Client: The target is the major tropism determinant N-terminal domain-containing protein from an uncultured Caudovirales phage.

Its sequence is: MSYNIEQANSGFLSLTAAGLAVGTNTGTFKTANTLAFTNNGIFKSKAATDNLTFSSGHTALAASQACLFGIWISAAGSIATTQGPIQAAGDPCPVPAAIANYTLVGLIKVTTSSSGAFTPGTTGLGASGVTAAYSDCMDMPGSAQ

The starting minibinder is: DYYEERGEGRRLESEDLGNGEVNFRLYLRRGERLYVFRQRARNPSKRKRRRIRRKLRRIGFLLLEPSPKNQKEVAKAVIELLKIVQEQ

Here is the predicted structure of the unmutated complex.
């Protein structure tokens, strides 16, 4: 059989919960747990890391807006982010684009209040008028169901 | 040469590639999904092969058994696998 289904299903997986959370430094996030993941089917690990920064070039949120950020890790363990389309606060947020050859660590949804604003990399994820929701990606069926 | 072992929801194989490399594959089945993982090692001794297989077997067991404890154990087992692979 060409293109073994097994290979297609396992290339880029997060195997553990990264523990995405607000970082210590303003404008940063962190992984609270050691991440085990795969890159092209190969096992990799990344230690819990604080003070991770958003990639450059993301669009700031004005008041009453929301978007998702994708948190991605390379084979070398480098963290990068992608930004989904900005929506009005309360509207569904589309998922951000993937980064080729990176594994999805999780998502951060940022919502601004009517008096808030958010500049990725500068505004604190816990700042007044900013709400962050963290979702860890776990691609394996190891969780209880 | 070729090595294979099977367990419930698991298959582990290794194959000498003829260039001094050995390719290890771990197959895990859960529900209708099949997951394939791979690891290569260059010129591994017989003992190193056994250690890699043992660790891959451990990782497979942990990934198929849902629990918060196993999440921490998966990370530890992956770190230990990578250390074994990097040994001379």
């Amino acid at each position: 059989m060409s293109y073994n289904i097994e290979q297609a299903n396992s290339g880029f997986l997060s195997l553990t919960a990264a523990g995405l959370a607000v970082g210590t430094n303003t404008g940063t996030f962190k992984t609270a747990n050691t991440l085990a993941f795969t890159n092209n089917g190969i096992f990799k690990s990344k230690a819990a890391t604080d003070n991770l920064t958003f990639s450059s070039g993301h669009t700031a949120l004005a008041a009453s807006q929301a978007c998702l950020f994708g948190i991605w890790i390379s084979a070398a363990g480098s963290i990068a982010t992608t930004q989904g389309p900005i929506q009005a606060a309360g509207d569904p947020c589309p998922v951000p684009a993937a980064i080729a050859n990176y594994t999805l660590v999780g998502l951060i949804k940022v919502t601004t209040s009517s008096s808030g604003a958010f500049t990725p990399g500068t505004t604190g994820l816990g700042a007044s008028g900013v709400t962050a929701a963290y979702s860890d990606c776990m691609d394996m069926p190891g969780s209880a169901q | 040469d070729y090595y294979e072992e099977r367990g419930e929801g698991r298959r582990l194989e290794s194959e000498d590639l003829g260039n001094g490399e050995v390719n290890f594959r771990l197959y895990l089945r859960r529900g209708e999904r099949l997951y394939v993982f791979r690891q290569r090692a260059r010129n591994p001794s017989k003992r190193k092969r056994r250690r890699i297989r043992r660790k891959l077997r451990r990782i497979g067991f942990l990934l198929l058994e849902p629990s918060p404890k196993n999440q921490k154990e998966v990370a530890k087992a992956v770190i230990e696998l990578l250390k074994i692979v990097q040994e001379q």

Consultant: Every structure and effect discussed here is a computed prediction, not a measurement.

Client: The first mutant changes the binder's Tyr27 to Phe in strand 3 and Ile79 to Pro in helix 2. Only Ile79 reaches the target, grazing its Thr34 and Ser45. I need something at least as good as the start. Does this clear that bar?

Consultant: Yes, it is predicted to surpass it, and it becomes the working design. Pro79 rests against target Ser45, while binder Ala75 loosens from target Thr34. The compact ring may fit better there, though Phe27, without lasting contact, could help indirectly.

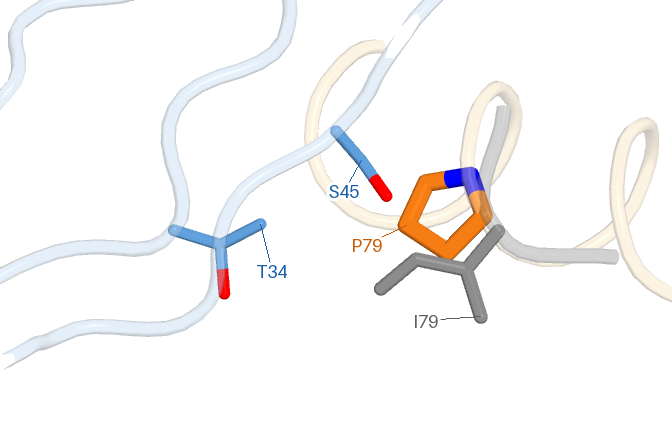
Ile79 to Pro beside target Thr34 and Ser45, with the old side chain gray, the new one orange and target residues blue. Dashes in these pictures mark polar contacts in a single prediction; some don't hold up in repeat predictions, and the text doesn't count them.

Client: I can only pay for improvements. Does Arg6 to Ile in a loop, Arg11 to Tyr in strand 2 and Gln71 to Met in helix 2 qualify? Only Gln71 makes contact, with target Thr16 and Met138.

Consultant: It doesn't; predicted binding drops sharply. Met71 keeps both partners, and the other two stay out of contact. Binder Arg38 stops leaning on target Asn40, but the contacts don't explain so large a loss.

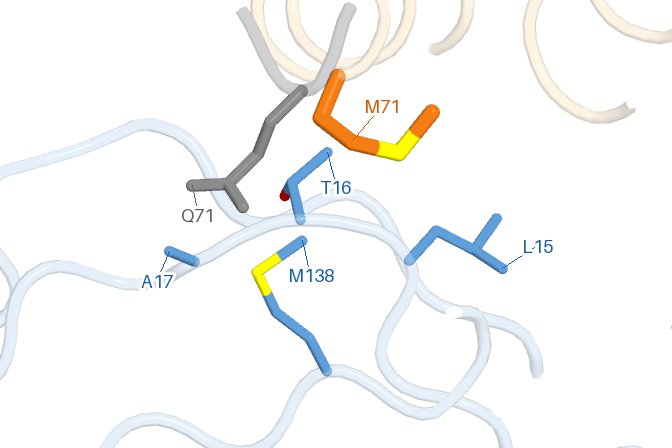
Gln71 to Met, with target Thr16 and Met138.

Client: In binder strand 4, Arg38 hydrogen-bonds to target Asn40 and Gly41. In strand 3, Leu26 brushes target Phe43 and Arg29 has no partner. Briefly: Leu26 to Phe, Arg29 to Glu, Arg38 to Val, and binding?

Consultant: They impair it greatly in the prediction. Val38 keeps the backbone bond to target Gly41 but loses Asn40, and neither Phe26 nor Glu29 engages. Valine cannot replace arginine's long, hydrogen-bonding side chain, which is one plausible cause.

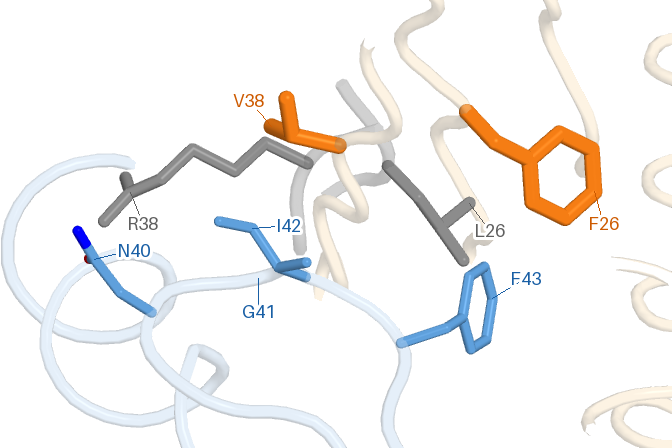
Arg38 to Val and Leu26 to Phe, with target Asn40, Gly41 and Phe43.

Client: Take Arg10 to Met in strand 2, Leu34 to Val in strand 4 and Ala75 to Met in helix 2. Arg10 is off the interface, Leu34 meets target Ile5 and Asn9, and Ala75 skims target Thr16 and Thr34. Does this at least equal the working design?

Consultant: Yes, it is predicted to match it, but isn't kept. The binder shifts, Met75 lies against target Thr16, Asn33 and Thr34, and Val34 loses contact. Gain and loss may cancel.

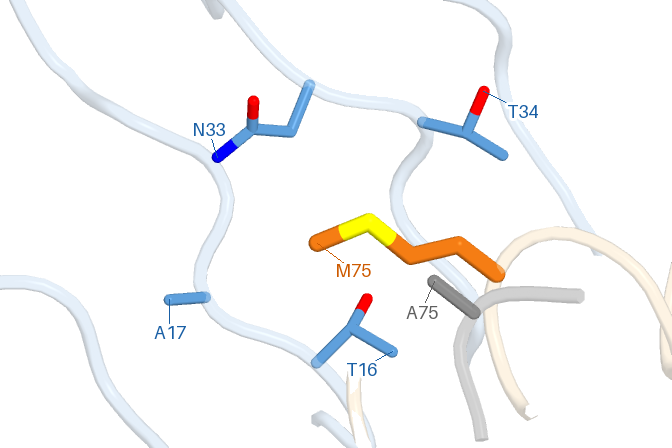
Ala75 to Met, with target Thr16, Asn33 and Thr34.

Client: Binder Tyr35, in strand 4, sits against target Asn9, Leu13 and Pro141; Leu64, in helix 1, grazes target Gly142. Does Tyr35 to Glu with Leu64 to Pro qualify as an improvement?

Consultant: It doesn't; expected binding plunges, and the binder has no reliable placement. Glutamate puts charge on a greasy patch, and proline may disrupt the helix. Either could be responsible.

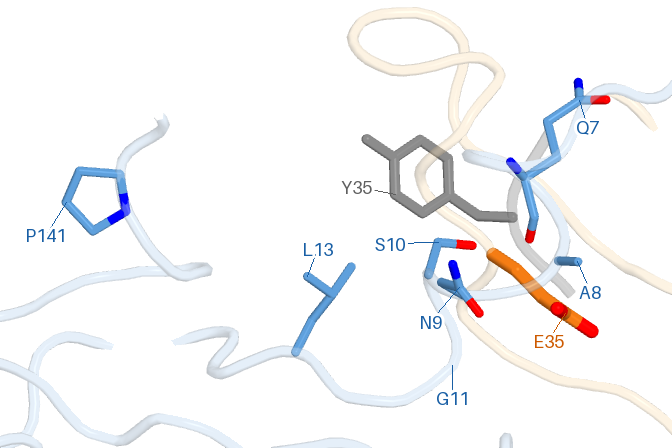
Tyr35 to Glu, with target Asn9, Leu13 and Pro141.

Client: In short, what do Arg10 to Thr and Leu63 to Lys do? Leu63, in helix 1, touches target Leu15, Met140 and Pro141 and shares a backbone bond with Gly142.

Consultant: They impair predicted binding. Lys63 keeps target Met140 and hydrogen-bonds to the Leu15 backbone, but loses Pro141 and Gly142. That new bond probably doesn't repay placing a charge among nonpolar side chains.

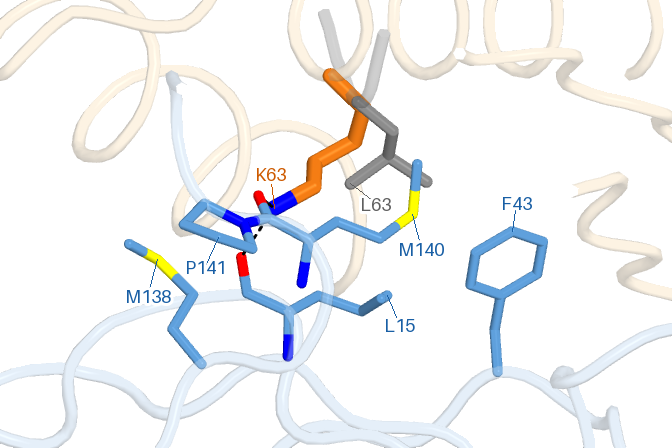
Leu63 to Lys, with target Leu15, Met140 and Pro141.

Client: Now Leu34 to Met, by target Ile5 and Asn9, with Val78 to Glu. Val78, in helix 2, nestles against target Ala36 and Phe43. Does this meet the working design's standard?

Consultant: No, it is predicted to fall far short, with no dependable bound arrangement. Burying a carboxylate beside target Phe43 seems the likelier cause, though neither substitution is isolated.

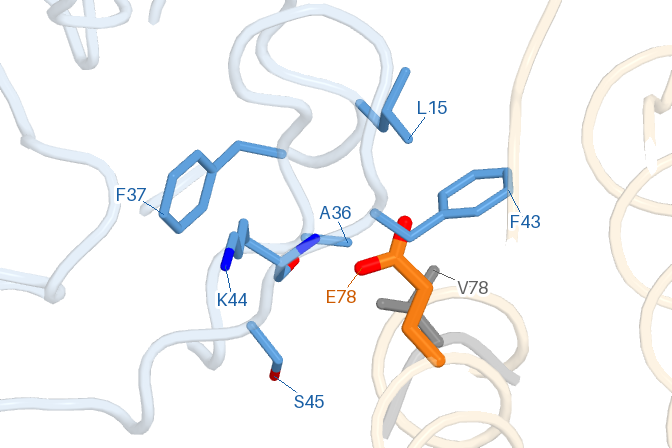
Val78 to Glu, with target Ala36 and Phe43.

Client: Is Arg6 to Pro, Arg33 to Leu and Pro66 to Arg an improvement worth funding? Arg6 has no partner, Arg33 in strand 4 brushes target Asn9, and loop residue Pro66 rests on target Met140 and Gly142.

Consultant: It isn't; computed binding is flat. The binder shifts, with Arg66 keeping target Met140 and bonding to the Leu15 backbone, while binder Gln71 leaves target Thr16. It looks like an even trade.

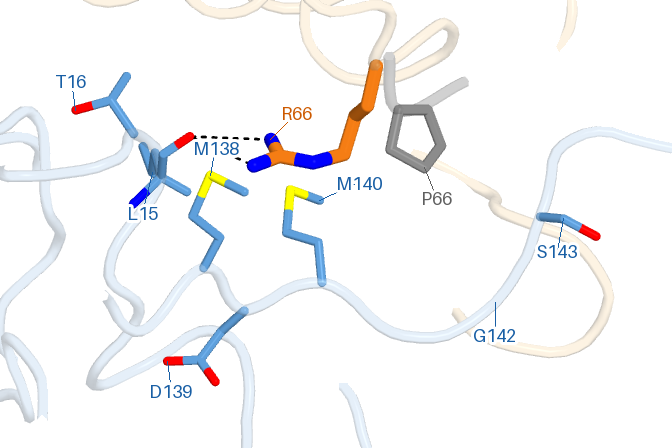
Pro66 to Arg, with target Leu15, Met140 and Gly142.

Client: Briefly, how about Arg10 to Leu, off the interface, and Val78 to Leu, over target Ala36 and Phe43?

Consultant: Modelled binding weakens. Leu78 adds target Lys44 and Ser45, but binder Leu81 loses target Phe43 and binder Gln71 loses target Thr16. The larger side chain may crowd a site that suits valine.

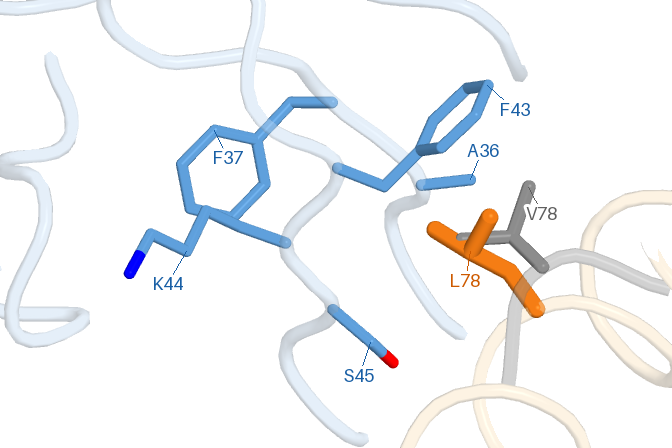
Val78 to Leu, with target Ala36, Phe43, Lys44 and Ser45.

Client: Consider Phe37 to Val, Arg38 to Ala and Leu63 to Phe. Phe37, in strand 4, covers target Leu13, Thr38 and Phe43; Arg38 holds target Asn40 and Gly41; Leu63 lies by target Leu15 and Met140. Does this hold level?

Consultant: No, the prediction falls far below the working design and cannot place the binder with confidence. Shrinking both strand residues probably removes central packing and hydrogen bonds, and Phe63 may add crowding.

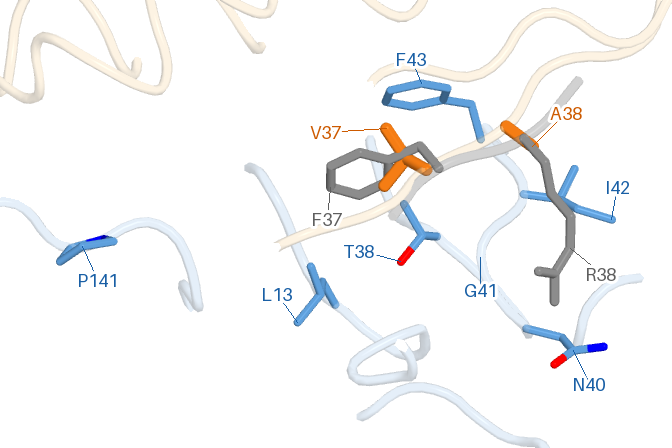
Phe37 to Val and Arg38 to Ala, with target Leu13, Asn40 and Phe43.

Client: Does Glu4 to Arg, Leu28 to Gln and Ile59 to Ala count as a gain? Glu4 in strand 1 has no partner, Leu28 in strand 3 meets target Pro141, and Ile59 in helix 1 meets target Phe43.

Consultant: It doesn't; predicted binding falls steeply, leaving no trustworthy complex. Making one nonpolar contact polar and trimming another plausibly loosens both the interface and the binder's core.

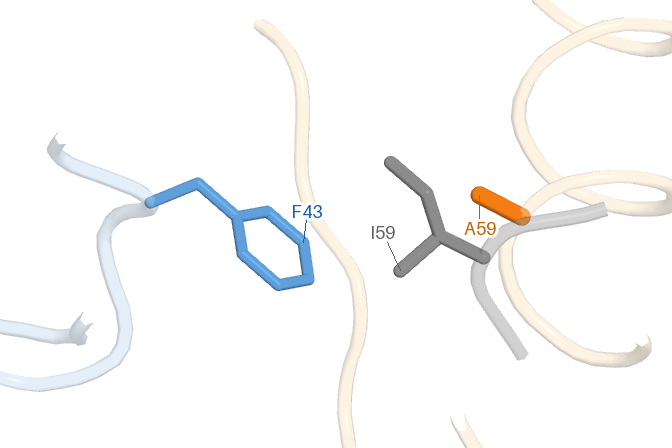
Ile59 to Ala near target Phe43, with the mutant overlaid on the earlier design's pose.

Client: The short answer on Leu64 to Val and Leu81 to Glu? Leu64 skims target Gly142, and Leu81, in helix 2, presses on target Phe43.

Consultant: They severely impair expected binding, and no convincing docking emerges. As at binder position 78, a charge beside that aromatic ring is the main suspect.

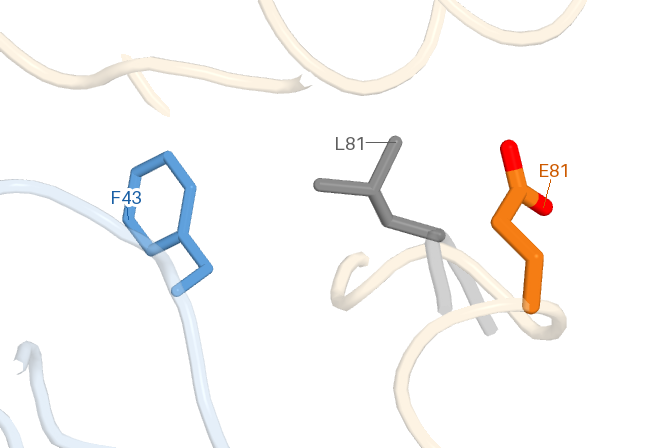
Leu81 to Glu near target Phe43, with the mutant overlaid on the earlier design's pose.

Client: Leu34 to Ala and Gln71 to Asn shorten binder residues touching target Ile5 and Asn9, and Thr16 and Met138, respectively. Is that at least as good?

Consultant: Yes, it is a predicted match, though not carried forward. Ala34 meets target Met1, Asn71 makes only glancing contacts, and binder Ala75 settles on target Thr16. Neither original side chain seems essential.

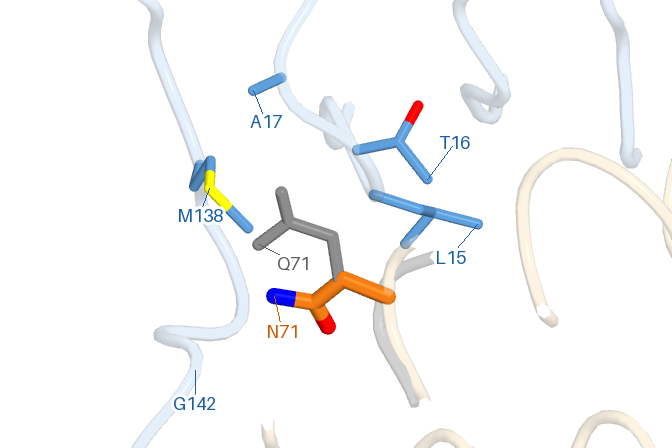
Gln71 to Asn, with target Leu15, Thr16 and Met138.

Client: Next come Glu4 to Arg, Gln39 to Asn and Gln71 to Arg. Glu4 is out of contact, Gln39 in strand 4 grazes target Phe43, and Gln71 lies on target Thr16 and Met138. Does this qualify as an improvement?

Consultant: It qualifies; predicted binding goes up, and all three join the working design. Asn39 and Arg71 hydrogen-bond to the target backbone at Phe43 and Leu15, respectively. Binder Phe37 gains target Met140, and binder Arg38 trades some contact with target Asn40 for Ile42. The new bonds may anchor both strand and helix, but no single substitution can be credited.

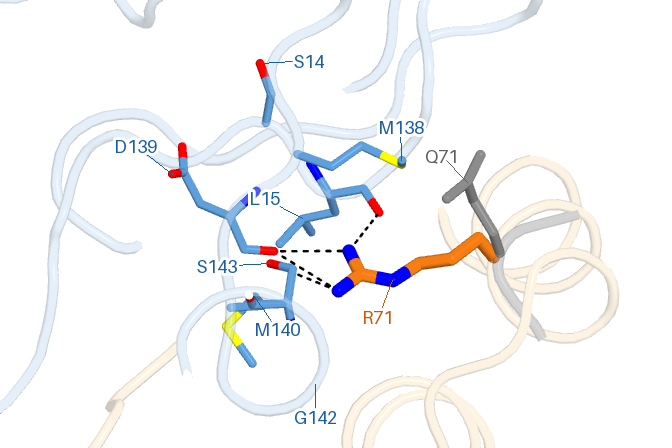
Gln71 to Arg, with target Leu15 and Met138.

Client: Briefly: Arg30 to Leu, Leu63 to Met and Leu82 to Phe? Arg30 in strand 3 bonds to target Pro141's backbone, Leu63 touches target Leu15 and Met140, and Leu82 in helix 2 spans target Phe43 through Ser45.

Consultant: They impair modelled binding. The binder shifts, Leu30 keeps target Pro141 without the bond, Phe82 misses target Phe43, and binder Arg71 loses its bond. Met63 gains contacts, apparently too little compensation.

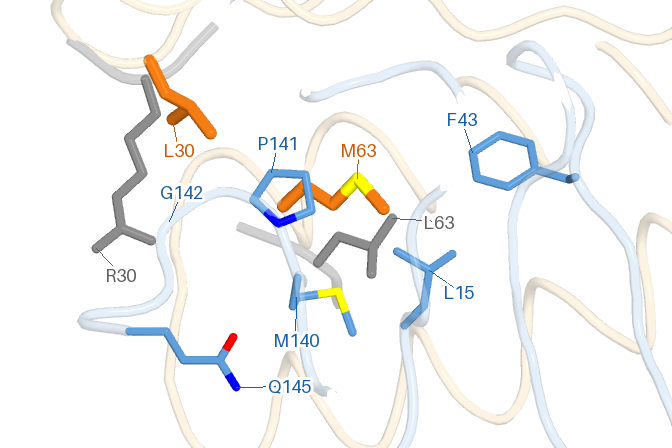
Leu63 to Met and Arg30 to Leu, with target Leu15, Met140 and Pro141.

Client: Does Arg29 to Gly with Arg38 to Ile reach the working design's level? Arg29 now brushes target Met1 and Tyr3, while Arg38 engages target Asn40, Gly41 and Ile42.

Consultant: No, it is predicted to miss widely. Ile38 retains only the backbone bond to target Gly41. Each mutant replacing Arg38 fares badly, suggesting its side chain matters, although glycine could also destabilize strand 3.

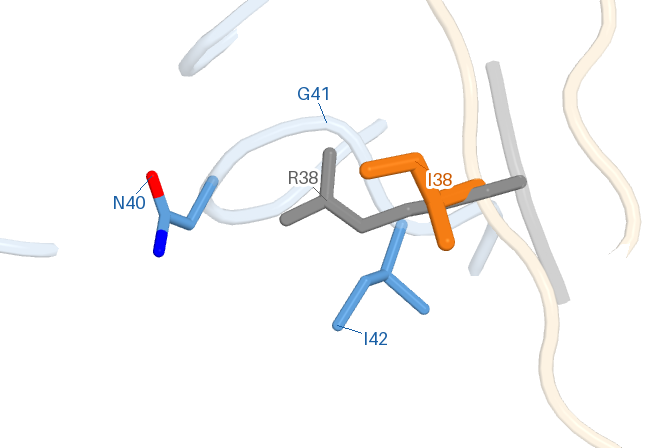
Arg38 to Ile, with target Asn40, Gly41 and Ile42.

Client: Would Arg29 to Phe, near target Met1 and Tyr3, with Leu82 to Ala, over target Phe43 through Ser45, buy an improvement?

Consultant: It wouldn't; computed binding goes down. Neither new residue holds the target, and binder Asn39 loses its bond to target Phe43. Alanine is probably too short to cover that strand.

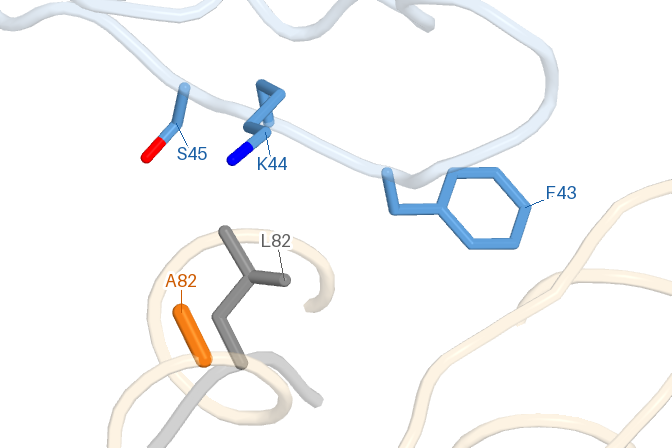
Leu82 to Ala, with target Phe43, Lys44 and Ser45.

Client: In brief, what about Leu34 to Ile, Leu64 to Phe and Arg71 to Glu? Leu34 now skims target Tyr3, Ala8 and Asn9, Leu64 has no partner, and Arg71 bonds to target Leu15's backbone.

Consultant: They greatly impair predicted binding. Glu71 bonds to target Ala17's backbone instead and touches Met138. The binder shifts, its Phe37 losing target Met140 and its Arg38 losing target Ile42. Glutamate cannot donate hydrogen bonds as arginine does, which may contribute.

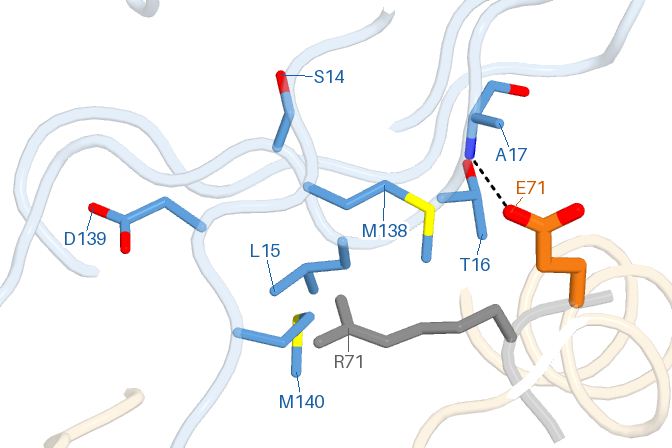
Arg71 to Glu, with target Leu15, Ala17 and Met138.

Client: Which design comes out best?

Consultant: The one carrying Glu4 to Arg, Tyr27 to Phe, Gln39 to Asn, Gln71 to Arg and Ile79 to Pro. It is predicted to bind better than the start, with a confidently modelled interface.

Its sequence is: DYYRERGEGRRLESEDLGNGEVNFRLFLRRGERLYVFRNRARNPSKRKRRRIRRKLRRIGFLLLEPSPKNRKEVAKAVPELLKIVQEQ

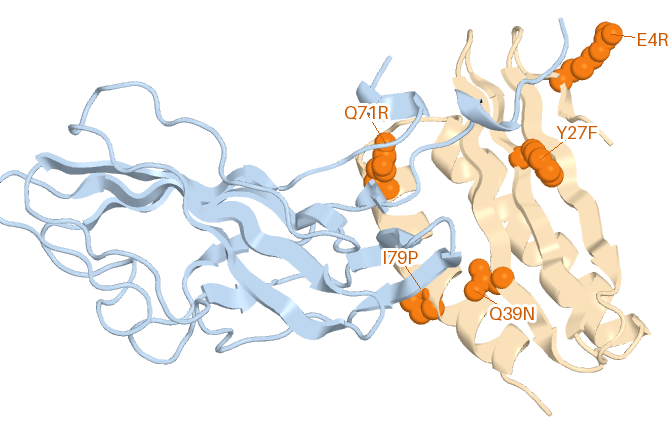
The final complex, with the target pale blue, the binder pale orange and side chains that differ from the start as orange spheres.

Client: So what does this target want from a binder?

Consultant: The predictions favor a nonpolar cradle around target Phe43, built from binder Leu26, Phe37, Leu56, Ile59, Val78, Leu81 and Leu82. Size appears to matter, with compact valine suiting position 78 and leucine's reach suiting 82. Binder Tyr35 and Leu63 extend that cover over target Leu13, Leu15 and Met140.

Around this, they favor side chains that donate hydrogen bonds to the target's backbone: binder Arg30, Arg38, Asn39 and Arg71, reaching target Pro141, Asn40, Phe43 and Leu15, respectively. Binder position 34 seems to tolerate smaller residues.

They disfavor mutants with glutamate at 35, 71, 78 or 81, lysine at 63, or aliphatic replacements for Arg38. Because the substitutions come in groups, each of these preferences remains an inference.